A minibinder against an anti-sigma factor antagonist

The target is an anti-sigma factor antagonist from Actinomycetota, possibly a single domain of the protein. Its binding site combines helical surface with neighboring loops. The binder is a helical miniprotein of 81 residues.

Target sequence: MDVDISYPGEDAAVVSVRGALDIDTASEVRAAFDTLSDRAVIRIVADLTGLEFCDSIGLSTLIVAHRRCTDAGGWVRIAGPAPFLVRLLSVVGVAEAVSMYKTVDGAVRGDADQLVPPYKDDLAA

Starting binder: SSKKAVAKFLILQRKAFTSIIKNGPKDPKSRALMRQVFSFFRKNKDNPKIRELFFERVFLLLESGLLDADLLEEVFDVLEN

Structure prediction before any mutation:
Amino acid sequence: MDVDISYPGEDAAVVSVRGALDIDTASEVRAAFDTLSDRAVIRIVADLTGLEFCDSIGLSTLIVAHRRCTDAGGWVRIAGPAPFLVRLLSVVGVAEAVSMYKTVDGAVRGDADQLVPPYKDDLAA
Amino acid sequence: SSKKAVAKFLILQRKAFTSIIKNGPKDPKSRALMRQVFSFFRKNKDNPKIRELFFERVFLLLESGLLDADLLEEVFDVLEN
Repeated sequence: MDVDISYPGEDAAVVSVRGALDIDTASEVRAAFDTLSDRAVIRIVADLTGLEFCDSIGLSTLIVAHRRCTDAGGWVRIAGPAPFLVRLLSVVGVAEAVSMYKTVDGAVRGDADQLVPPYKDDLAA
Repeated sequence: SSKKAVAKFLILQRKAFTSIIKNGPKDPKSRALMRQVFSFFRKNKDNPKIRELFFERVFLLLESGLLDADLLEEVFDVLEN
């Protein structure tokens, strides 16, 4: 698991996570979000392009970041989720609260044509 | 049927969770939806799948810092009754 922070401009930060996000690795991702919170960064793109696995502990790190940024008037956006992650986030109910984008650049800009819609299962019908 | 009850519970829990993520656990909509979750659970707590789904969400709320004292008291109440 590898976690990086970058600053593309626009008073936003990008947290890039590669590999597995689970109980064994969540502390590094949480630390990245804490660093940004300490710097008063309230607009964060979670770049999940390289994410291969996510469990409930991993999911909680994204939810905590989202609530923290939202409470401060900012946002969290997800970029580059693989199909399995789109399904997971949709089934749990996160995808309706946390917008997903095809690319990091699309998420930074908030481009509507880059939005990834939630996965619709039979239960949503 | 048991399958119909499970499907209804999944939808209800998803709605409640989305509201908590969007609005916070203290928001009136979130509280109203969670009351419906607890009511549904009480009526169906002998169903193993419903029990499994319920505790999975409780743990996710806990892990996410979204299980406040009021919600936690309701969890203990449904376990006792």

The site takes in the target's helix from Ser56 to Arg67, the stretch from Ser90 to Val98, and Asp121 and Leu123 near the C-terminus. The binder faces it with helices 1 and 3. All structures here, and every call on whether binding rises, falls or holds, are computed rather than measured. Each candidate carries one or more binder swaps and is compared with the parent, the best design at that point.

The Phe17→Met variant is predicted to bind more tightly than the starting design. In helix 1, Phe17 rests against the target's Ile63 and Val92, while methionine keeps only Val92. Binder Leu10 also loses target Leu123, Arg14 stops packing on target Val91, and Arg57 drops its hydrogen bond to the target's Val92 backbone. These losses do not explain the gain, though a flexible, nonpolar chain may fit here more easily than a rigid ring. This candidate becomes the parent.

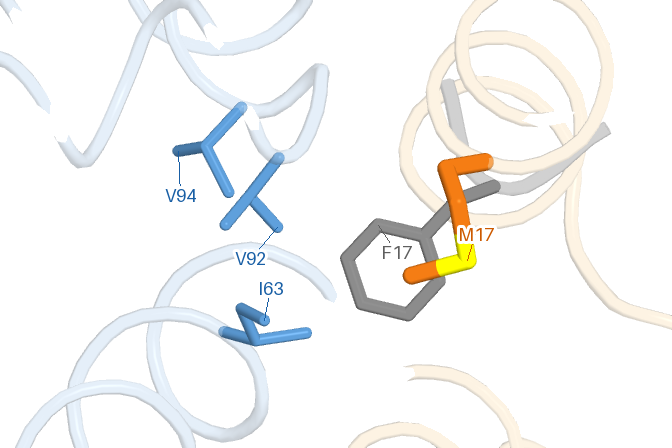
Phe17→Met beside target Ile63, Val92 and Val94, with the old side chain gray, the new one orange and target residues blue. Dashes in these pictures mark polar contacts in a single prediction; the text goes by what most predictions agree on, which may be fewer bonds.

Modelled with the target, the Gly24→Ser variant seems no different as a binder. This loop glycine grazes the target's Arg67, and serine finds no lasting partner. Binder Arg14 trades its hydrogen bond to the target's Val91 backbone for a salt bridge with target Glu96, which may be an even exchange. The parent stays.

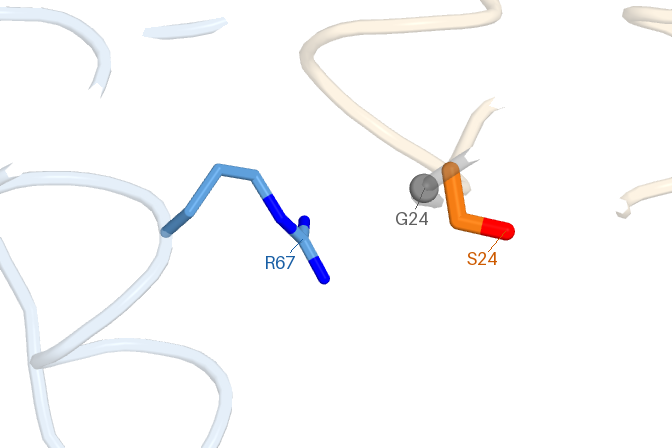
Gly24→Ser near target Arg67.

For Arg14→Tyr with Leu60→His, the computed verdict is a large loss. In the parent, Arg14 of helix 1 hydrogen-bonds to the target's Val91 backbone and pairs with its Asp121, while Leu60 of helix 3 lies against target Leu59, Ser60 and Ile63. The variant cannot be placed reliably. Removing the charge or putting a polar ring on a largely nonpolar patch could each be responsible.

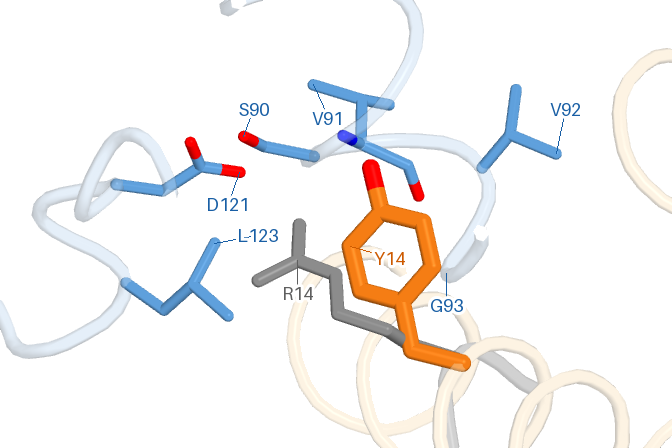
Arg14→Tyr, overlaid on the parent's pose, near target Val91, Asp121 and Leu123.

When Leu60→Tyr, Glu63→Arg and Leu66→Phe are applied, predicted binding weakens sharply. Besides Leu60's packing, these swaps affect Glu63, which hydrogen-bonds to target Ser56 and lies against target Ile57, and loop residue Leu66, which leans on target Arg67. No dependable binding mode emerges. Larger side chains and a reversed charge may be more than this face can accommodate.

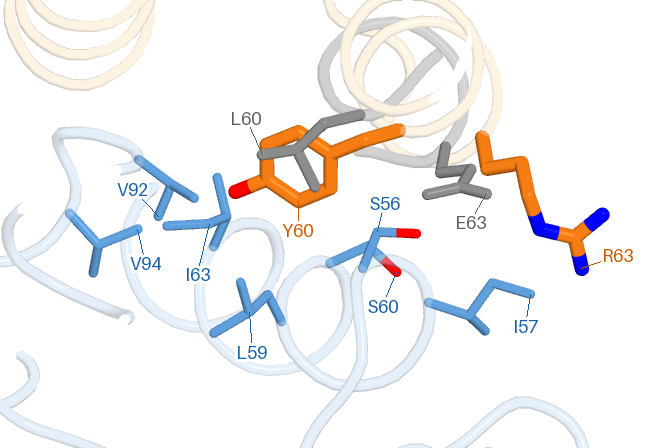
Leu60→Tyr and Glu63→Arg with target Ser56, Ile57, Leu59, Ser60 and Ile63.

Against the target, Leu60→Glu with Ser64→Asp is predicted to perform far worse than the parent. Both helix 3 residues originally touch the target's Ile63, and the variant's position is uncertain. Carboxylates are costly to strip of water, so placing them against a hydrocarbon side chain is a plausible cause.

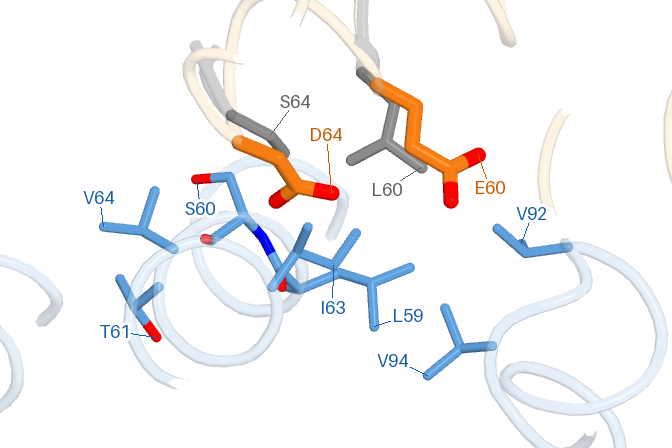
Leu60→Glu and Ser64→Asp, overlaid on the parent's pose, near target Leu59, Ser60, Ile63 and Val64.

Together, Arg14→Thr, Ile20→Leu and Glu63→Asp appear unfavorable to modelled binding. Threonine keeps the hydrogen bond to the target's Val91 backbone but loses the Asp121 salt bridge. The shorter Asp63 gives up the bond to target Ser56 and only skims the surface, and Leu20 brushes target Arg67 as isoleucine did. Binder Leu60 gains target Ser56, but the lost polar contacts may outweigh that.

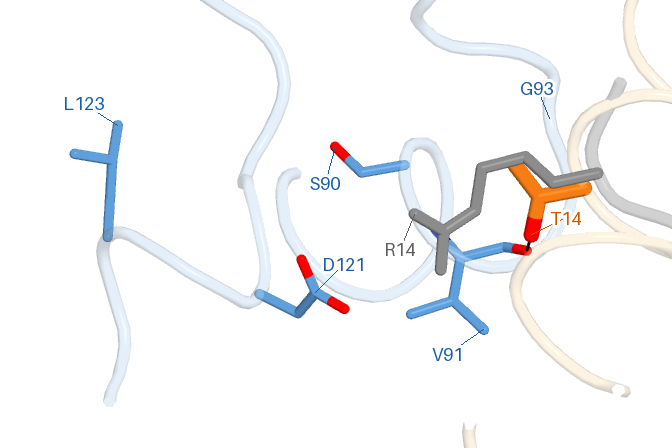
Arg14→Thr near target Val91, Gly93 and Asp121.

The complex with the Arg14→Met and Glu63→Tyr variant is predicted to be much weaker than the parent's, and its geometry is unresolved. Methionine has much of arginine's length but no charge for the target's Asp121. Tyrosine brings a bulky ring to where glutamate met target Ser56 and Ile57. Their effects cannot be separated.

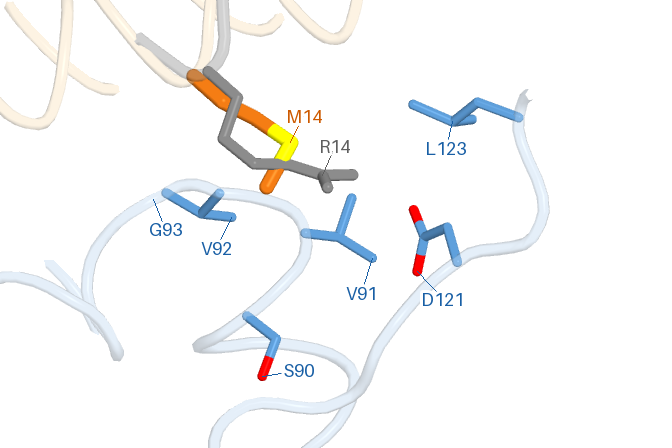
Arg14→Met, overlaid on the parent's pose, near target Val91, Asp121 and Leu123.

The variant combining Ile11→Met, Ile21→Val and Gly24→Arg models as about the parent's equal. Arg24 packs on the target's Arg67, hydrogen-bonds to its backbone and to Thr70, and forms a salt bridge with Asp71. The backbones of binder Ser64 and Gly65 also bond to target Arg67, while that of Lys22 lets go. The smaller Val21 keeps target Ala97 and packs on His66, but loses Ile63, Val94 and isoleucine's backbone bonds to His66 and Arg67. Met11 stays peripheral. Gains at the edge may offset thinner packing, and the parent is retained.

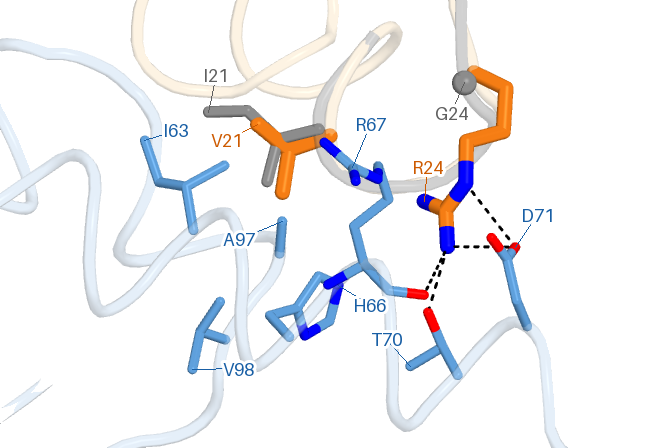
Ile21→Val and Gly24→Arg with target Ile63, His66, Arg67, Thr70, Asp71 and Ala97.

Met17→Phe, Phe38→Met and Ser64→Ala come next, and the predicted verdict is a large loss. Phe17 regains the target's Ile63, Ala64 touches that residue as serine did, and position 38 in helix 2 remains off the interface. Binder Leu10 and Phe59 gain packing, while Thr18 loses target Glu96. The contacts hardly explain the drop. Undoing the earlier methionine swap probably contributes, and the others could disturb the binder's own fold.

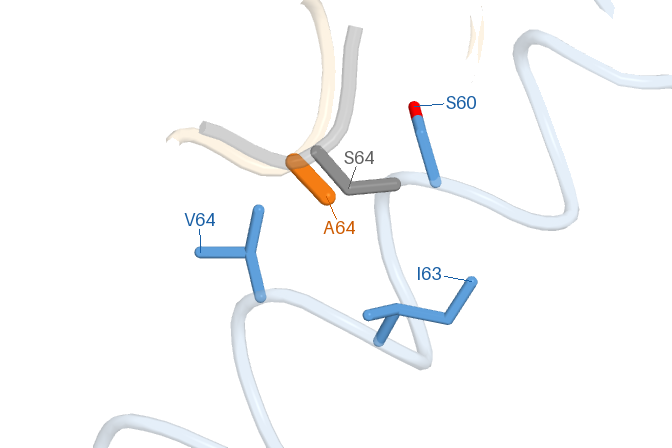
Ser64→Ala near target Ser60, Ile63 and Val64.

With Arg14→Ile, Ile21→Thr and Leu60→Phe, the hold on the target is expected to weaken greatly. No trustworthy placement is found. Isoleucine cannot pair with the target's Asp121, threonine brings a hydroxyl to the nonpolar patch of target Ile63, Val94 and Ala97, and phenylalanine is broader than the leucine it replaces. Any of these could matter.

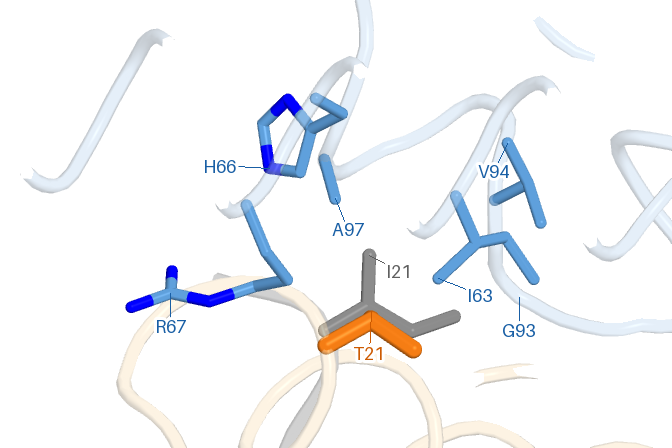
Ile21→Thr, overlaid on the parent's pose, among target Ile63, His66, Arg67, Val94 and Ala97.

Thr18→Ser with Leu60→Thr performs worse than the parent in the prediction. In helix 1, Ser18 exchanges threonine's hydrogen bond to the target's Gly93 backbone for one to Glu96. Thr60 only grazes the patch that leucine covered, suggesting it is too short. Binder Phe59 picks up target Ser56 and Ile57, but Arg14 and Ile21 lose their bonds to target Val91 and His66, respectively.

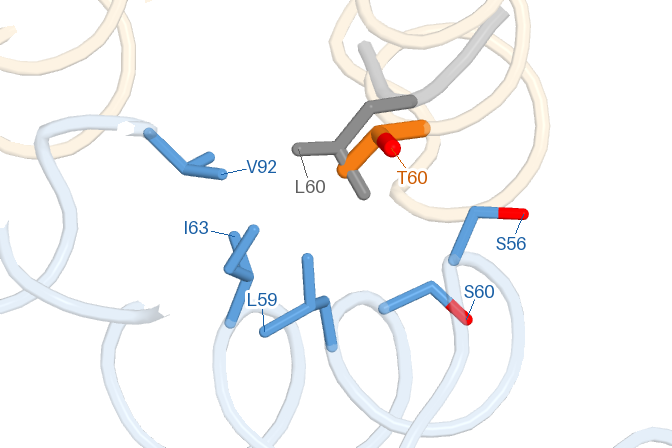
Leu60→Thr near target Ser56, Leu59, Ser60 and Ile63.

The combination of Arg14→Tyr, Asn23→Trp and Leu60→Met seems strongly unfavorable to computed binding, and leaves the binder's placement in doubt. Asn23, in helix 1, only brushes the target's Arg67 in the parent. Methionine preserves the nonpolar character of position 60, so the missing Arg14 salt bridge is a natural suspect, although neither companion swap is cleared.

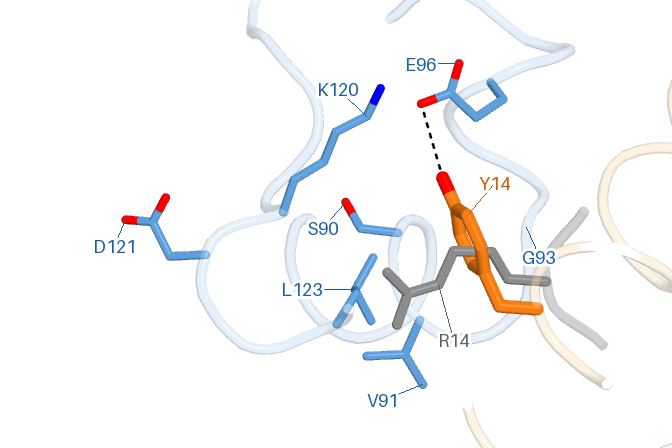
Arg14→Tyr near target Val91, Glu96, Asp121 and Leu123.

The variant carrying Lys3→Phe, Leu10→Met and Phe40→His is predicted to form a tighter complex than the parent. Met10, in helix 1, reaches the target's Leu123, which leucine had stopped touching steadily. Positions 3 and 40 have no lasting target contact before or after. The added nonpolar packing is a reasonable explanation, but effects within the binder cannot be excluded. All three swaps pass into the new parent.

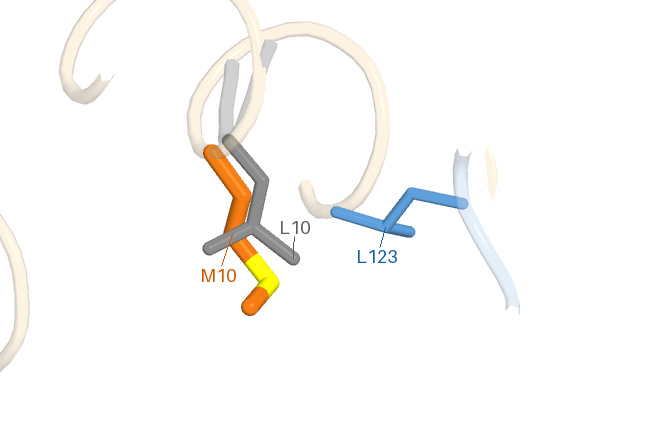
Leu10→Met beside target Leu123.

In the modelled complex, Glu63→Asn with Ser64→Thr gives an apparently weaker binder. Glu63 in this parent packs on the target's Ile57, which asparagine merely skims. Thr64 spreads from target Ile63 onto Ser60 and Val64, and binder Ile11 gains target Ala124, but binder Leu60 loses target Leu59. Threonine's extra methyl may nudge helix 3 out of its best seating.

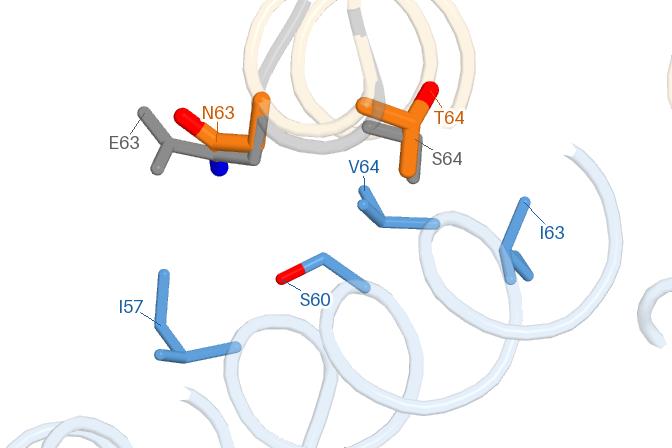
Ser64→Thr and Glu63→Asn with target Ile57, Ser60, Ile63 and Val64.

For Ile20→Leu, Gly24→Arg and Leu60→Tyr, the computed verdict is a heavy loss, with no reliable docking. Positions 20 and 24 only graze the target's Arg67 in the parent, and both swaps have appeared in candidates that docked. Suspicion therefore falls on tyrosine, which may crowd leucine's place against target Leu59, Ser60 and Ile63.

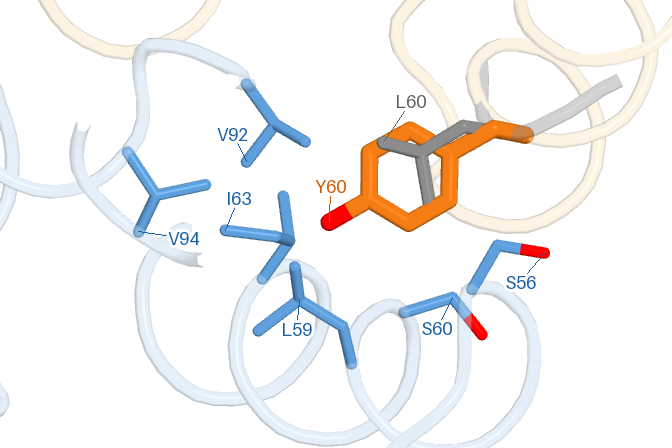
Leu60→Tyr near target Ser56, Leu59, Ser60, Ile63 and Val92.

When Val78→Ala is applied, predicted binding stays about the same. Neither side chain at this helix 4 position makes steady contact with the target, which fits the lack of effect. The swap is not carried forward.

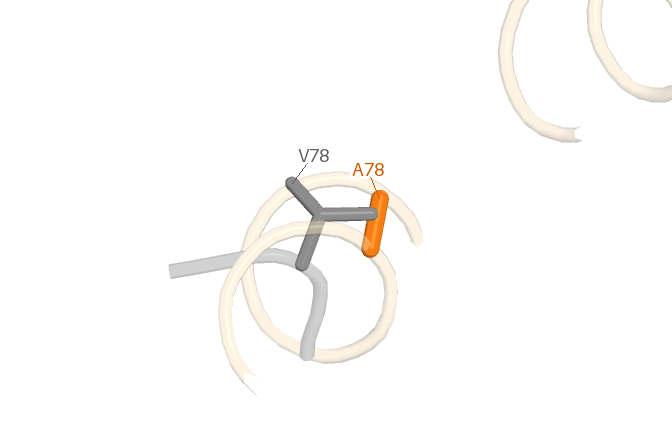
Val78→Ala, with no target residue close enough to be drawn.

Ile20→Leu with Glu63→Asn is predicted to outperform the parent. Leu20 still only brushes the target's Arg67, and Asn63 trades packing on target Ile57 for glancing contact. Elsewhere, binder Met17 gains target Gly93 and Arg57 recovers its hydrogen bond to the target's Val92 backbone, while Ile21 loses its bond to target His66. A small resettling of the helices may explain the gain, though neither swap is isolated. Asn63 fared worse alongside Thr64, so its partners seem to matter. Both swaps are kept.

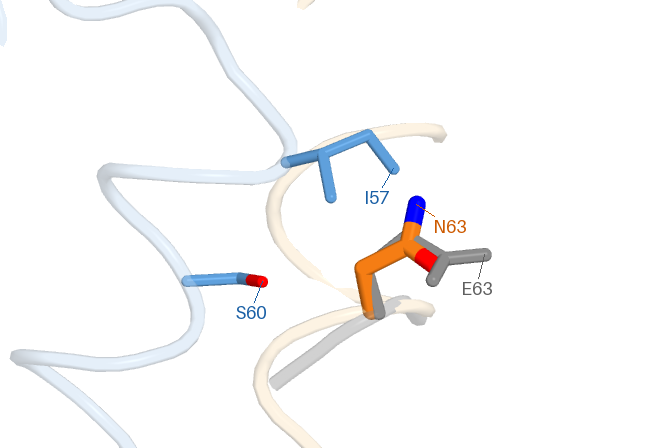
Glu63→Asn near target Ile57 and Ser60.

This candidate is the best overall, carrying Lys3→Phe, Leu10→Met, Phe17→Met, Ile20→Leu, Phe40→His and Glu63→Asn. It is predicted to bind far better than the start, with a confidently modelled interface.

Final binder: SSFKAVAKFMILQRKAMTSLIKNGPKDPKSRALMRQVFSHFRKNKDNPKIRELFFERVFLLLNSGLLDADLLEEVFDVLEN

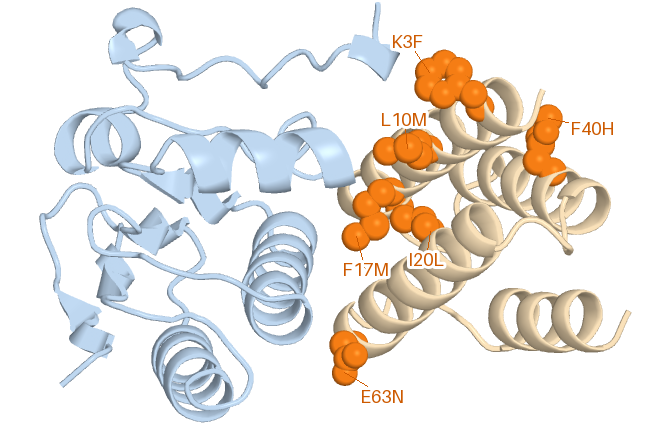
The whole final complex, with the target pale blue, the binder pale orange and side chains that differ from the start as orange spheres.

The predictions favor a binder that covers the target's nonpolar patches with aliphatic side chains and hydrogen-bonds to the backbone from Val91 to Gly93. On helix 1, that means Met10 and Ile11 against target Leu123, Met17 rather than phenylalanine against target Val92, and Ile21 against target Ile63, Val94 and Ala97. Binder Arg14, Thr18 and Arg57 supply the backbone bonds, and Arg14 adds the salt bridge to target Asp121. On helix 3, the predictions favor Leu60 against target Leu59 and Ser60, and the small Ser64 against target Ile63, flanked by Phe59 on target Ile57 and loop Leu66 on target Arg67.

Every candidate replacing binder Arg14, Leu60 or Ser64 has weaker predicted binding, though always with other swaps present. The changes to avoid appear to be losing the positive charge at 14, putting rings, acids or short polar side chains at 60, and altering the serine at 64. Position 63 can take asparagine, depending on context, while arginine and tyrosine appear there only in much weaker modelled binders. Positions 24 and 78 look tolerant, and extra contacts at the rim do not by themselves guarantee a predicted gain.